The target is the phage head-tail joining protein domain-containing protein from Planctomycetota.

Target sequence: MADLLEQAASWLGRMRNAHLARAVTYQRGGQSVDLSATLGSTDYQVADESGLTVQAVATDFLIAADRLVLDGIRTLPRPGDRIRLADGERVKVYEVLDLAGGGHFRPSDPYGQTLRIHTKQVDEES

Starting binder, a nanobody numbered sequentially along the chain shown: QVQLQESGGGLVQPGGSLRLSCAASGLTLSDYYASWYRQAPGKERELVATTYGPDYAPQYADSVKGRFTISRDNAKNTVSLQMNSLKPEDTAVYYCNLLKMKGSPDDEYWGQGTQVTVSS

Folding the sequences together gives this model.
Amino acid sequence: MADLLEQAASWLGRMRNAHLARAVTYQRGGQSVDLSATLGSTDYQVADESGLTVQAVATDFLIAADRLVLDGIRTLPRPGDRIRLADGERVKVYEVLDLAGGGHFRPSDPYGQTLRIHTKQVDEES
Amino acid sequence: QVQLQESGGGLVQPGGSLRLSCAASGLTLSDYYASWYRQAPGKERELVATTYGPDYAPQYADSVKGRFTISRDNAKNTVSLQMNSLKPEDTAVYYCNLLKMKGSPDDEYWGQGTQVTVSS
């Protein structure tokens, strides 16, 4: 049986999903899975072509780690994976990427039950 | 030059135990998420266990929860998998995987694998 702190982390994730979650399709190569995700953002800094530091913003997707299953195989996010989000009649396409050396995902809770995945929009389709 | 060396595999009877070890050189283990994967003959490689670091509880595949324990020793640059109550279904090649917490996509490393065979 999971301990009380682990149960609380699971309950908080379920509450977030019940009220704020969006349906997305997570893709890697020819494989995909439909997930429930909450959107967030992460500010990060990059050097421009002249070496000056500028601010950029990533779009984050928060997902249950145990739902990231591709072709029956539970896995972790990889740079280059894609997430598709329906937005009205259009579909926004995001790509998982490293935030200028800051990583491409991290656990969102101490038990690793929720993963925060860093992305940037790379396309929009209809 | 980065190298991952798995060890500790072998032949064991059902109900037995093995401890796998992954020794890393050429990198600092505390910069990496560490996982064990396994691949049975004719099957796809599957994630078995992950340790995100000392501030996080490890995660396990449902089929091994309560039987397997992943651990890391950052001072010795070693990741281990204690496998108890082994079953024939655990027969596979086990691979150590390190994925850098921060950095480029090219900062993922795999070991060569160590065979675990569980049979009577």
């Amino acid at each position: 049986m999971a301990d009380l702190l682990e149960q609380a982390a699971s309950w908080l994730g379920r509450m977030r999903n019940a009220h704020l979650a969006r349906a997305v399709t997570y893709q890697r190569g020819g494989q995909s899975v439909d997930l429930s995700a909450t959107l967030g953002s992460t500010d990060y800094q990059v050097a421009d072509e002249s070496g000056l530091t500028v601010q950029a913003v990533a779009t984050d997707f928060l997902i249950a780690a145990d739902r990231l299953v591709l072709d029956g195989i539970r896995t972790l996010p990889r740079p280059g994976d894609r997430i598709r989000l329906a937005d009205g009649e259009r579909v926004k396409v995001y790509e998982v990427l490293d935030l200028a050396g800051g990583g491409h995902f991290r656990p969102s809770d101490p038990y690793g039950q929720t993963l925060r995945i860093h992305t940037k929009q790379v396309d929009e389709e209809s | 030059q980065v190298q991952l060396q798995e060890s500790g595999g072998g032949l064991v009877q059902p109900g037995g135990s093995l401890r796998l070890s992954c020794a890393a050189s050429g990198l600092t283990l505390s910069d990496y998420y560490a996982s064990w994967y396994r691949q049975a003959p004719g099957k796809e490689r599957e994630l078995v266990a992950t340790t995100y670091g000392p501030d996080y509880a490890p995660q396990y595949a449902d089929s091994v929860k309560g039987r397997f324990t992943i651990s890391r020793d950052n001072a010795k640059n070693t990741v281990s998998l204690q496998m108890n109550s082994l079953k024939p279904e655990d027969t596979a090649v086990y691979y150590c995987n390190l994925l850098k917490m921060k950095g480029s996509p090219d900062d993922e490393y795999w070991g060569q694998g160590t065979q675990v065979t569980v049979s009577s």

The structures here are computed, and so are the changes in binding, which are judged by prediction and not measured in a lab.

The D55G variant looks like neither a better nor a worse binder than the starting design, by prediction, so the starting design remains the working design. D55 sits in the binder's CDR2 loop, where it only grazes the target's P110, and G55 does the same. The swap removes a whole charged side chain, but one that seems to have little to do at this interface.

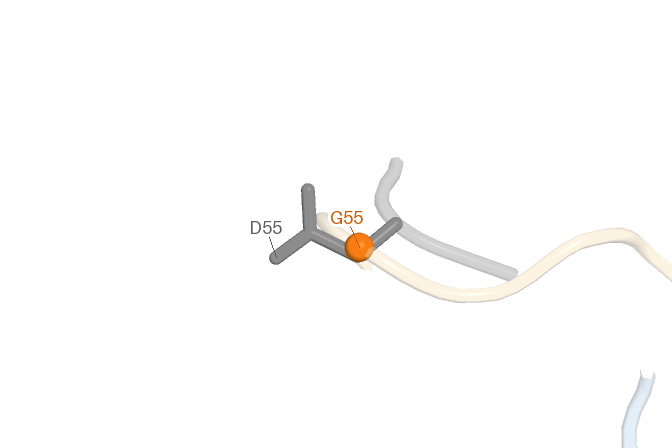
D55G in close-up, with the old side chain in gray and the new residue in orange; target residues are shown in blue, but none lies close enough to be drawn here. Dashes in these pictures mark polar contacts in a single prediction; the text counts only contacts that most of the models share.

Variant Y56F is predicted to be affinity-preserving, and the working design stays as it is. Y56, also in CDR2, lies against the target's P107, D109 and P110. F56 covers the same residues. Phenylalanine is tyrosine without the hydroxyl, so the likely reading is that the aromatic ring does the work here and the hydroxyl adds little.

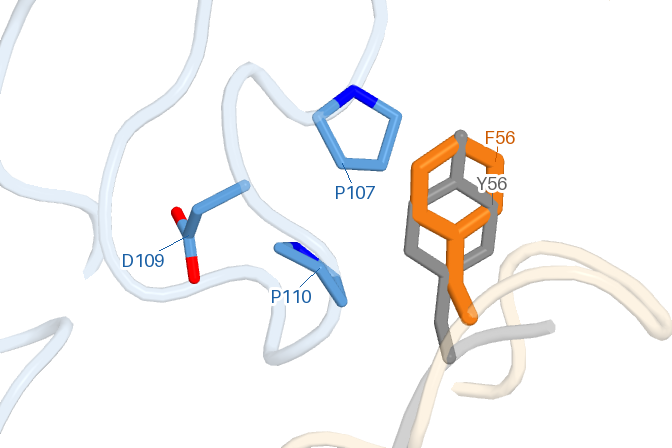
Y56F in close-up, with the target's P107, D109 and P110.

K102T is predicted to be binding-neutral, and it is not carried forward. K102 belongs to CDR3 and rests on the target's G101 and G102. T102 is shorter and uncharged, yet it still sits against both glycines and reaches G103 as well. Glycines have no side chain for a lysine to pair its charge with, which may be why losing that charge costs nothing noticeable.

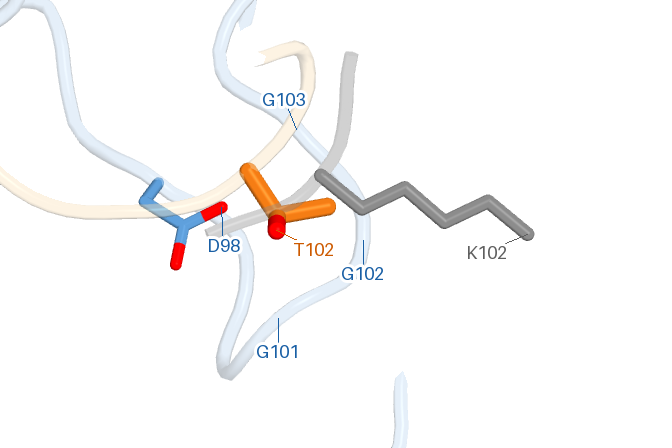
K102T in close-up, with the target's D98, G101, G102 and G103.

The Y52V variant is predicted to engage the target far less strongly than the working design does, so Y52 stays. This CDR2 tyrosine lies across a largely greasy patch of the target made of L76, F105, P107 and L115. With valine there, the computed structure offers no placement that can be trusted. Valine is smaller and has no ring, so it probably cannot cover that patch as tyrosine does.

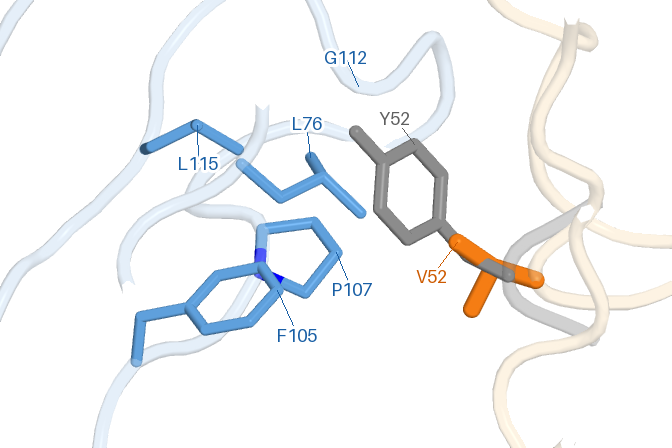
Y52V in close-up, with the target's L76, F105, P107, G112 and L115.

Next, evaluate G103N together with E108D. This binder is predicted to bind more strongly than the working design, and both swaps are carried forward. Both positions are in CDR3. G103 only skims the target's D98 and G101, whereas N103 packs on G101 and hydrogen-bonds through its own backbone to D98 and to the backbone of G101. The neighboring S104 of the binder also gains a backbone hydrogen bond to D98. D108, a shorter acid than E108, keeps the salt bridge with the target's R78. The added hydrogen bonds may help, but the swaps arrive together, so neither can claim the gain.

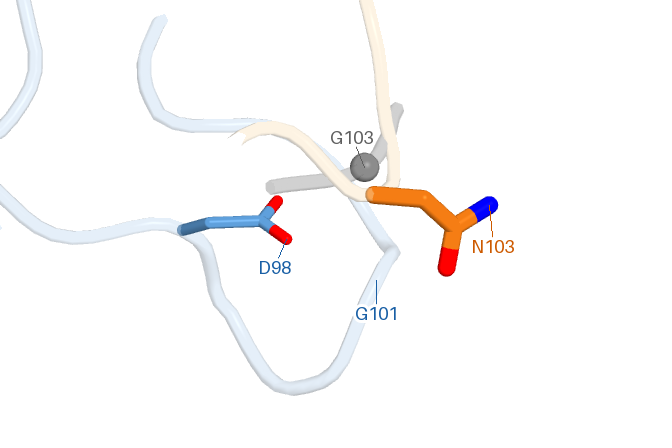
G103N in close-up, with the target's D98 and G101.

The D55G variant, tried again now that N103 and D108 are in place, looks like neither a better nor a worse binder than the working design, by prediction, and D55 is kept. The contacts tell the same story as before: aspartate and glycine alike only brush the target's P110. The changes in CDR3 have not given this CDR2 position a larger role.

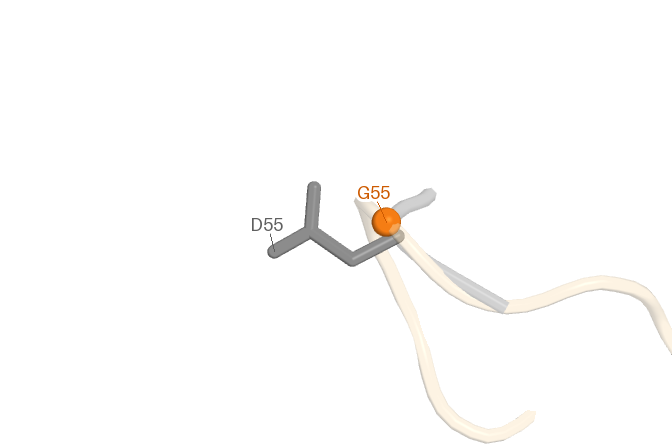
D55G in close-up in the updated design, with no target residue close enough to be drawn.

Variant P105S is predicted to be affinity-enhancing, and S105 joins the working design. P105 lies in CDR3 and has no lasting contact with the target. S105 does little more, coming just within reach of the target's P79. Contacts this thin do not explain the improvement, so the reason stays open.

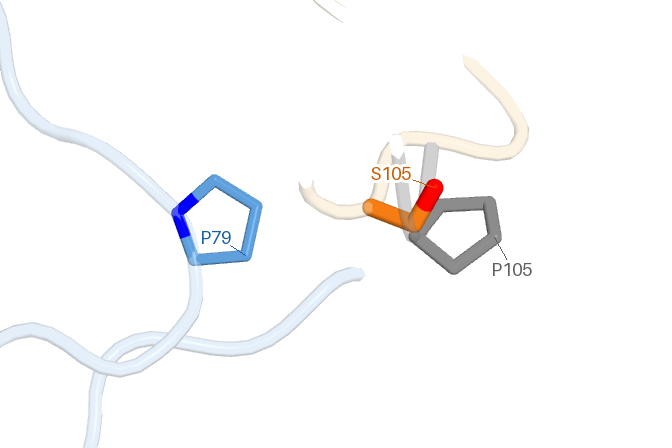
P105S in close-up, with the target's P79.

Y33A is predicted to be a large loss for binding, and the working design keeps its tyrosine. Y33, in CDR1, packs on the target's F105 and its side chain hydrogen-bonds to that residue's backbone. A33 holds on to nothing on the target. Elsewhere, the binder's N103 loses its backbone hydrogen bond to the target's D98, and S104 loses both its hydrogen bond to H104 and its packing there. Alanine has neither a ring nor a hydroxyl, so it can supply neither half of what Y33 does.

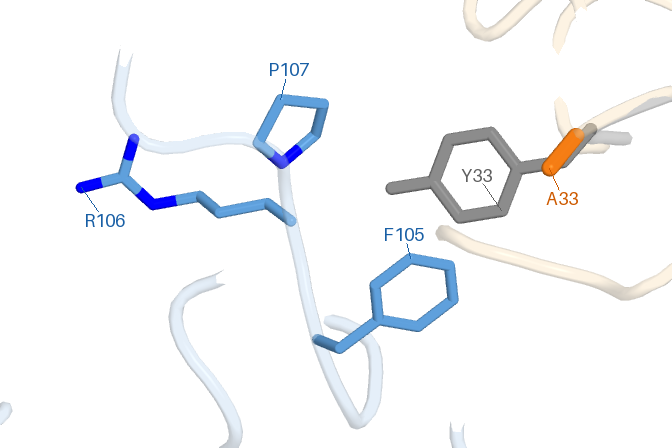
Y33A in close-up, with the target's F105, R106 and P107.

The variant that pairs Y56V with N103K is predicted to engage the target less strongly than the working design does, and neither swap is kept. In CDR2, V56 still packs on the target's P107 and P110 and picks up Y111, but it lets go of D109. In CDR3, K103 keeps its packing and backbone pairing with G101 while losing the backbone hydrogen bond to D98. Valine gives up the ring that phenylalanine preserved at position 56, which may contribute, but this pair does not show which swap does the harm.

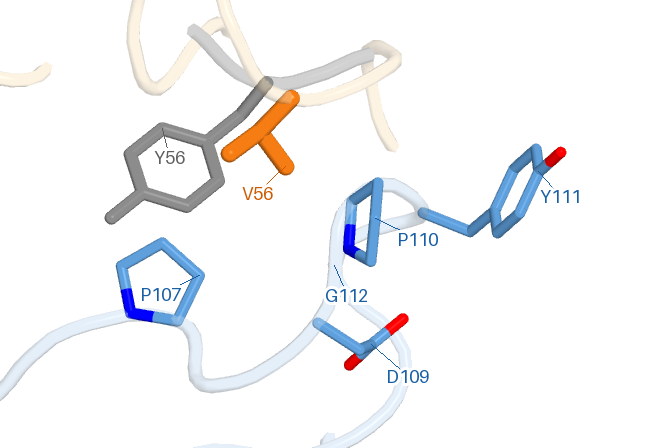
Y56V in close-up, with the target's P107, D109, P110, Y111 and G112.

Evaluate S104N. This binder is predicted to bind more weakly than the working design, so S104 stays. In CDR3, S104 hydrogen-bonds to the target's D98 and H104 and packs on H104. N104 keeps hydrogen bonds to both, the one to D98 coming from its backbone, but it packs on D98 instead of H104. Around it, the binder's L99 loses its packing on the target's L76, while the binder's L47 gains contact with T75 and L76. Asparagine is bulkier than serine, and this spot may have little room to spare.

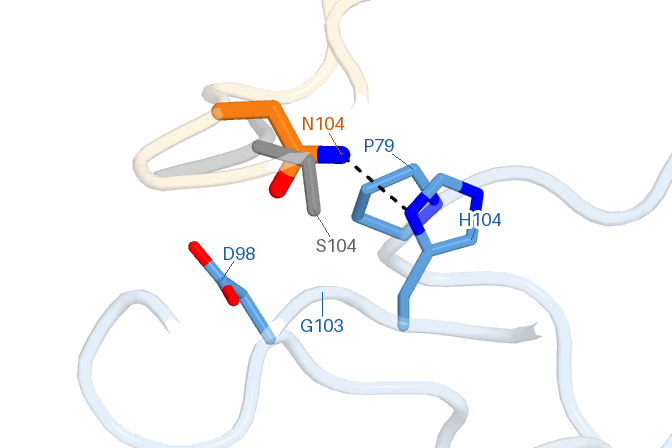
S104N in close-up, with the target's P79, D98, G103 and H104.

The T50I variant looks like a better binder than the working design, by prediction, and I50 is carried forward. T50, in CDR2, comes only lightly against the target's L76. I50 touches L76 just as lightly and reaches R74 too. Isoleucine is fully nonpolar, so it may suit the neighboring leucine better than threonine does, though such faint contacts make this a tentative reason.

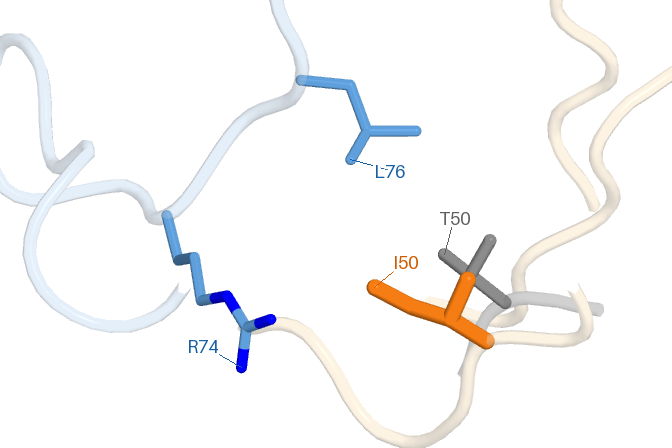
T50I in close-up, with the target's R74 and L76.

Variant S105E is predicted to be affinity-preserving, and the working design keeps its serine. At this CDR3 position, E105 grazes the target's P79 much as S105 does. The swap adds size and a negative charge, but a proline offers that charge no partner, which fits the lack of any clear change.

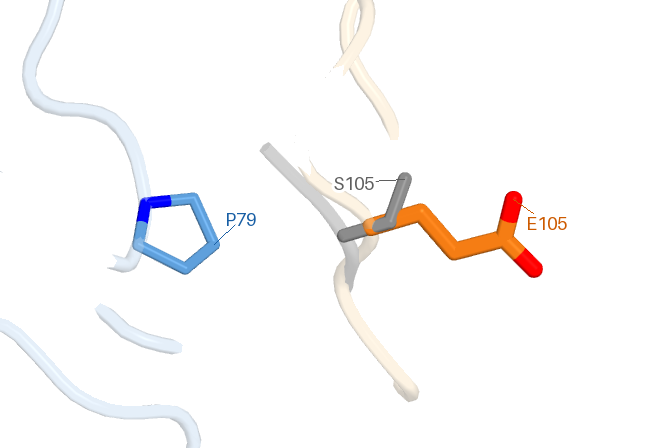
S105E in close-up, with the target's P79.

Q59M is predicted to be a loss for binding, and Q59 stays. This CDR2 glutamine hydrogen-bonds to the target's R74 and, through its side chain, to the backbone of Y111, and it packs on G112. M59 only packs on R74. The damage spreads to its neighbors: the binder's Y52 loses its packing on L76 and F105, and Y56 loses D109. Methionine is about as long as glutamine but has no polar amide, so the missing hydrogen bonds are a likely cause.

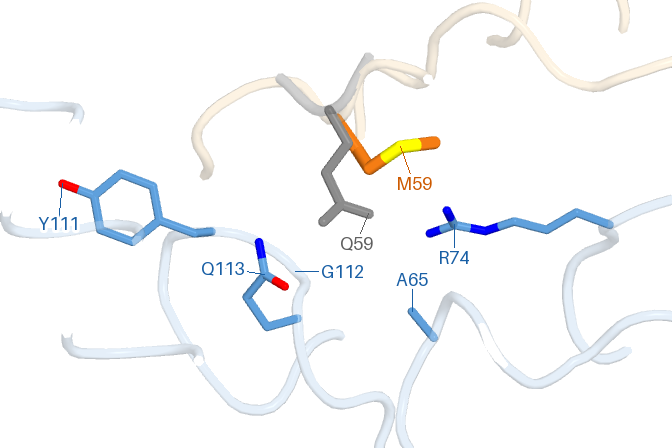
Q59M in close-up, with the target's A65, R74, Y111, G112 and Q113.

The K102H variant is predicted to engage the target far less strongly than the working design does, and it is set aside. K102 now packs on the target's G102, and H102 shifts to G101. Farther off, the binder's Y56 loses D109, while Q59 loses its hydrogen bond to the backbone of Y111 and its packing on G112. Threonine at this position was neutral in the starting design, so losing lysine need not be the problem. Histidine's ring may sit badly here, but its own contacts do not settle the matter.

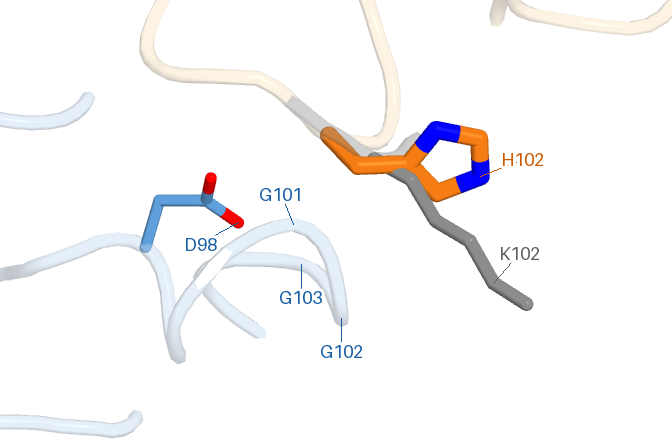
K102H in close-up, with the target's D98, G101, G102 and G103.

Evaluate S35P. This binder is predicted to bind more weakly than the working design, so the serine stays. S35, in CDR1, merely skims the target's L76, and P35 packs on it properly. Even so, the binder's N103 loses its backbone hydrogen bond to the target's D98. Proline stiffens the backbone, and that may disturb the binder more than the extra contact helps.

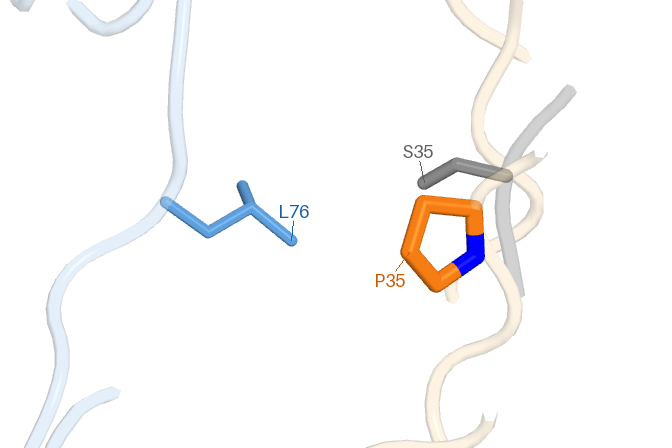
S35P in close-up, with the target's L76.

The variant combining Y52L with Y56F looks like a far worse binder than the working design, by prediction, and neither swap is kept. In the working design, Y52 covers the target's L76, F105, P107, G112 and L115, and Y56 covers P107, D109 and P110. In the variant, neither new side chain can be placed reliably. Y56F alone was neutral in the starting design, so suspicion falls on Y52L, whose leucine lacks a ring as valine does. The pair does not prove it.

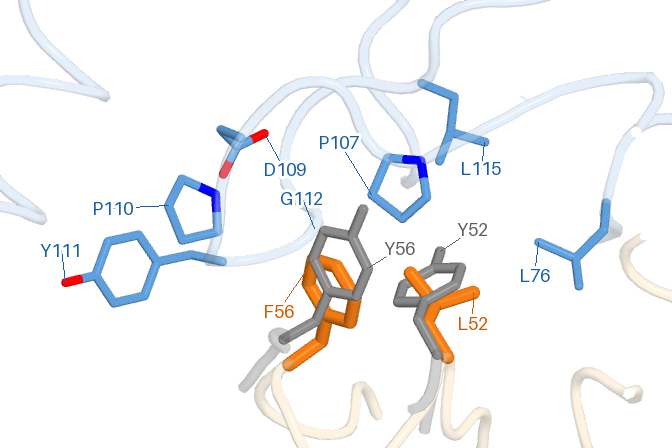
Y52L and Y56F in close-up, with the target's L76, P107, D109, P110, Y111, G112 and L115.

Variant Q59M with K100V is predicted to be strongly affinity-lowering, and the working design is unchanged. Q59 has the same hydrogen bonds to lose as before, to R74 and to the backbone of Y111. K100, in CDR3, only just meets the target's H104. Neither M59 nor V100 settles into a dependable position. Q59M already cost binding by itself, but K100V has not been tried alone, so its share is unknown.

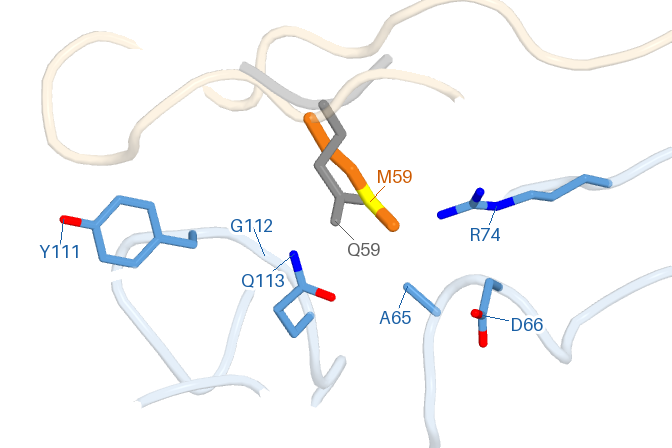
Q59M in close-up, with the target's A65, D66, R74, Y111, G112 and Q113.

The best design overall is therefore the working design with G103N, E108D, P105S and T50I. It is predicted to bind far better than the starting design, although its modelled interface earns only moderate confidence.

Final binder: QVQLQESGGGLVQPGGSLRLSCAASGLTLSDYYASWYRQAPGKERELVAITYGPDYAPQYADSVKGRFTISRDNAKNTVSLQMNSLKPEDTAVYYCNLLKMKNSSDDDYWGQGTQVTVSS

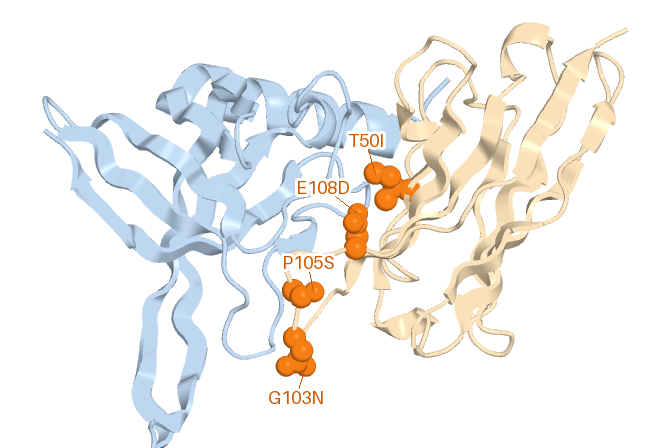
The whole final complex, with the target in pale blue, the binder in pale orange, and the side chains that differ from the start as orange spheres.

What the predictions favor for this target is a binder that sets aromatic rings against its greasy surface and meets its polar edges with well-placed hydrogen bonds. Y33 and Y52 look like the anchors. Position 33 wants a ring that can pack on F105 and a hydroxyl that can reach its backbone, while position 52 wants an aromatic side chain over L76, F105, P107 and L115, since valine fails there and leucine fails in a pair. Position 56 accepts tyrosine or phenylalanine, and valine is doubtful.

Position 59 wants a polar side chain that can hydrogen-bond to R74 and the backbone of Y111; methionine loses both. In CDR3, asparagine at 103 and a small serine at 104 suit the stretch from D98 to H104, and an acid at 108 pairs with R78, though the gain from N103 and D108 was only seen jointly. A nonpolar isoleucine at 50 is favored near L76. Position 105 prefers serine to proline and tolerates glutamate, while position 55 hardly matters.

The swaps to avoid are those that strip the rings from 33 or 52, remove the hydrogen-bonding group at 59, put histidine at 102, enlarge 104, or place a proline at 35, where added contact does not make up for what is lost elsewhere.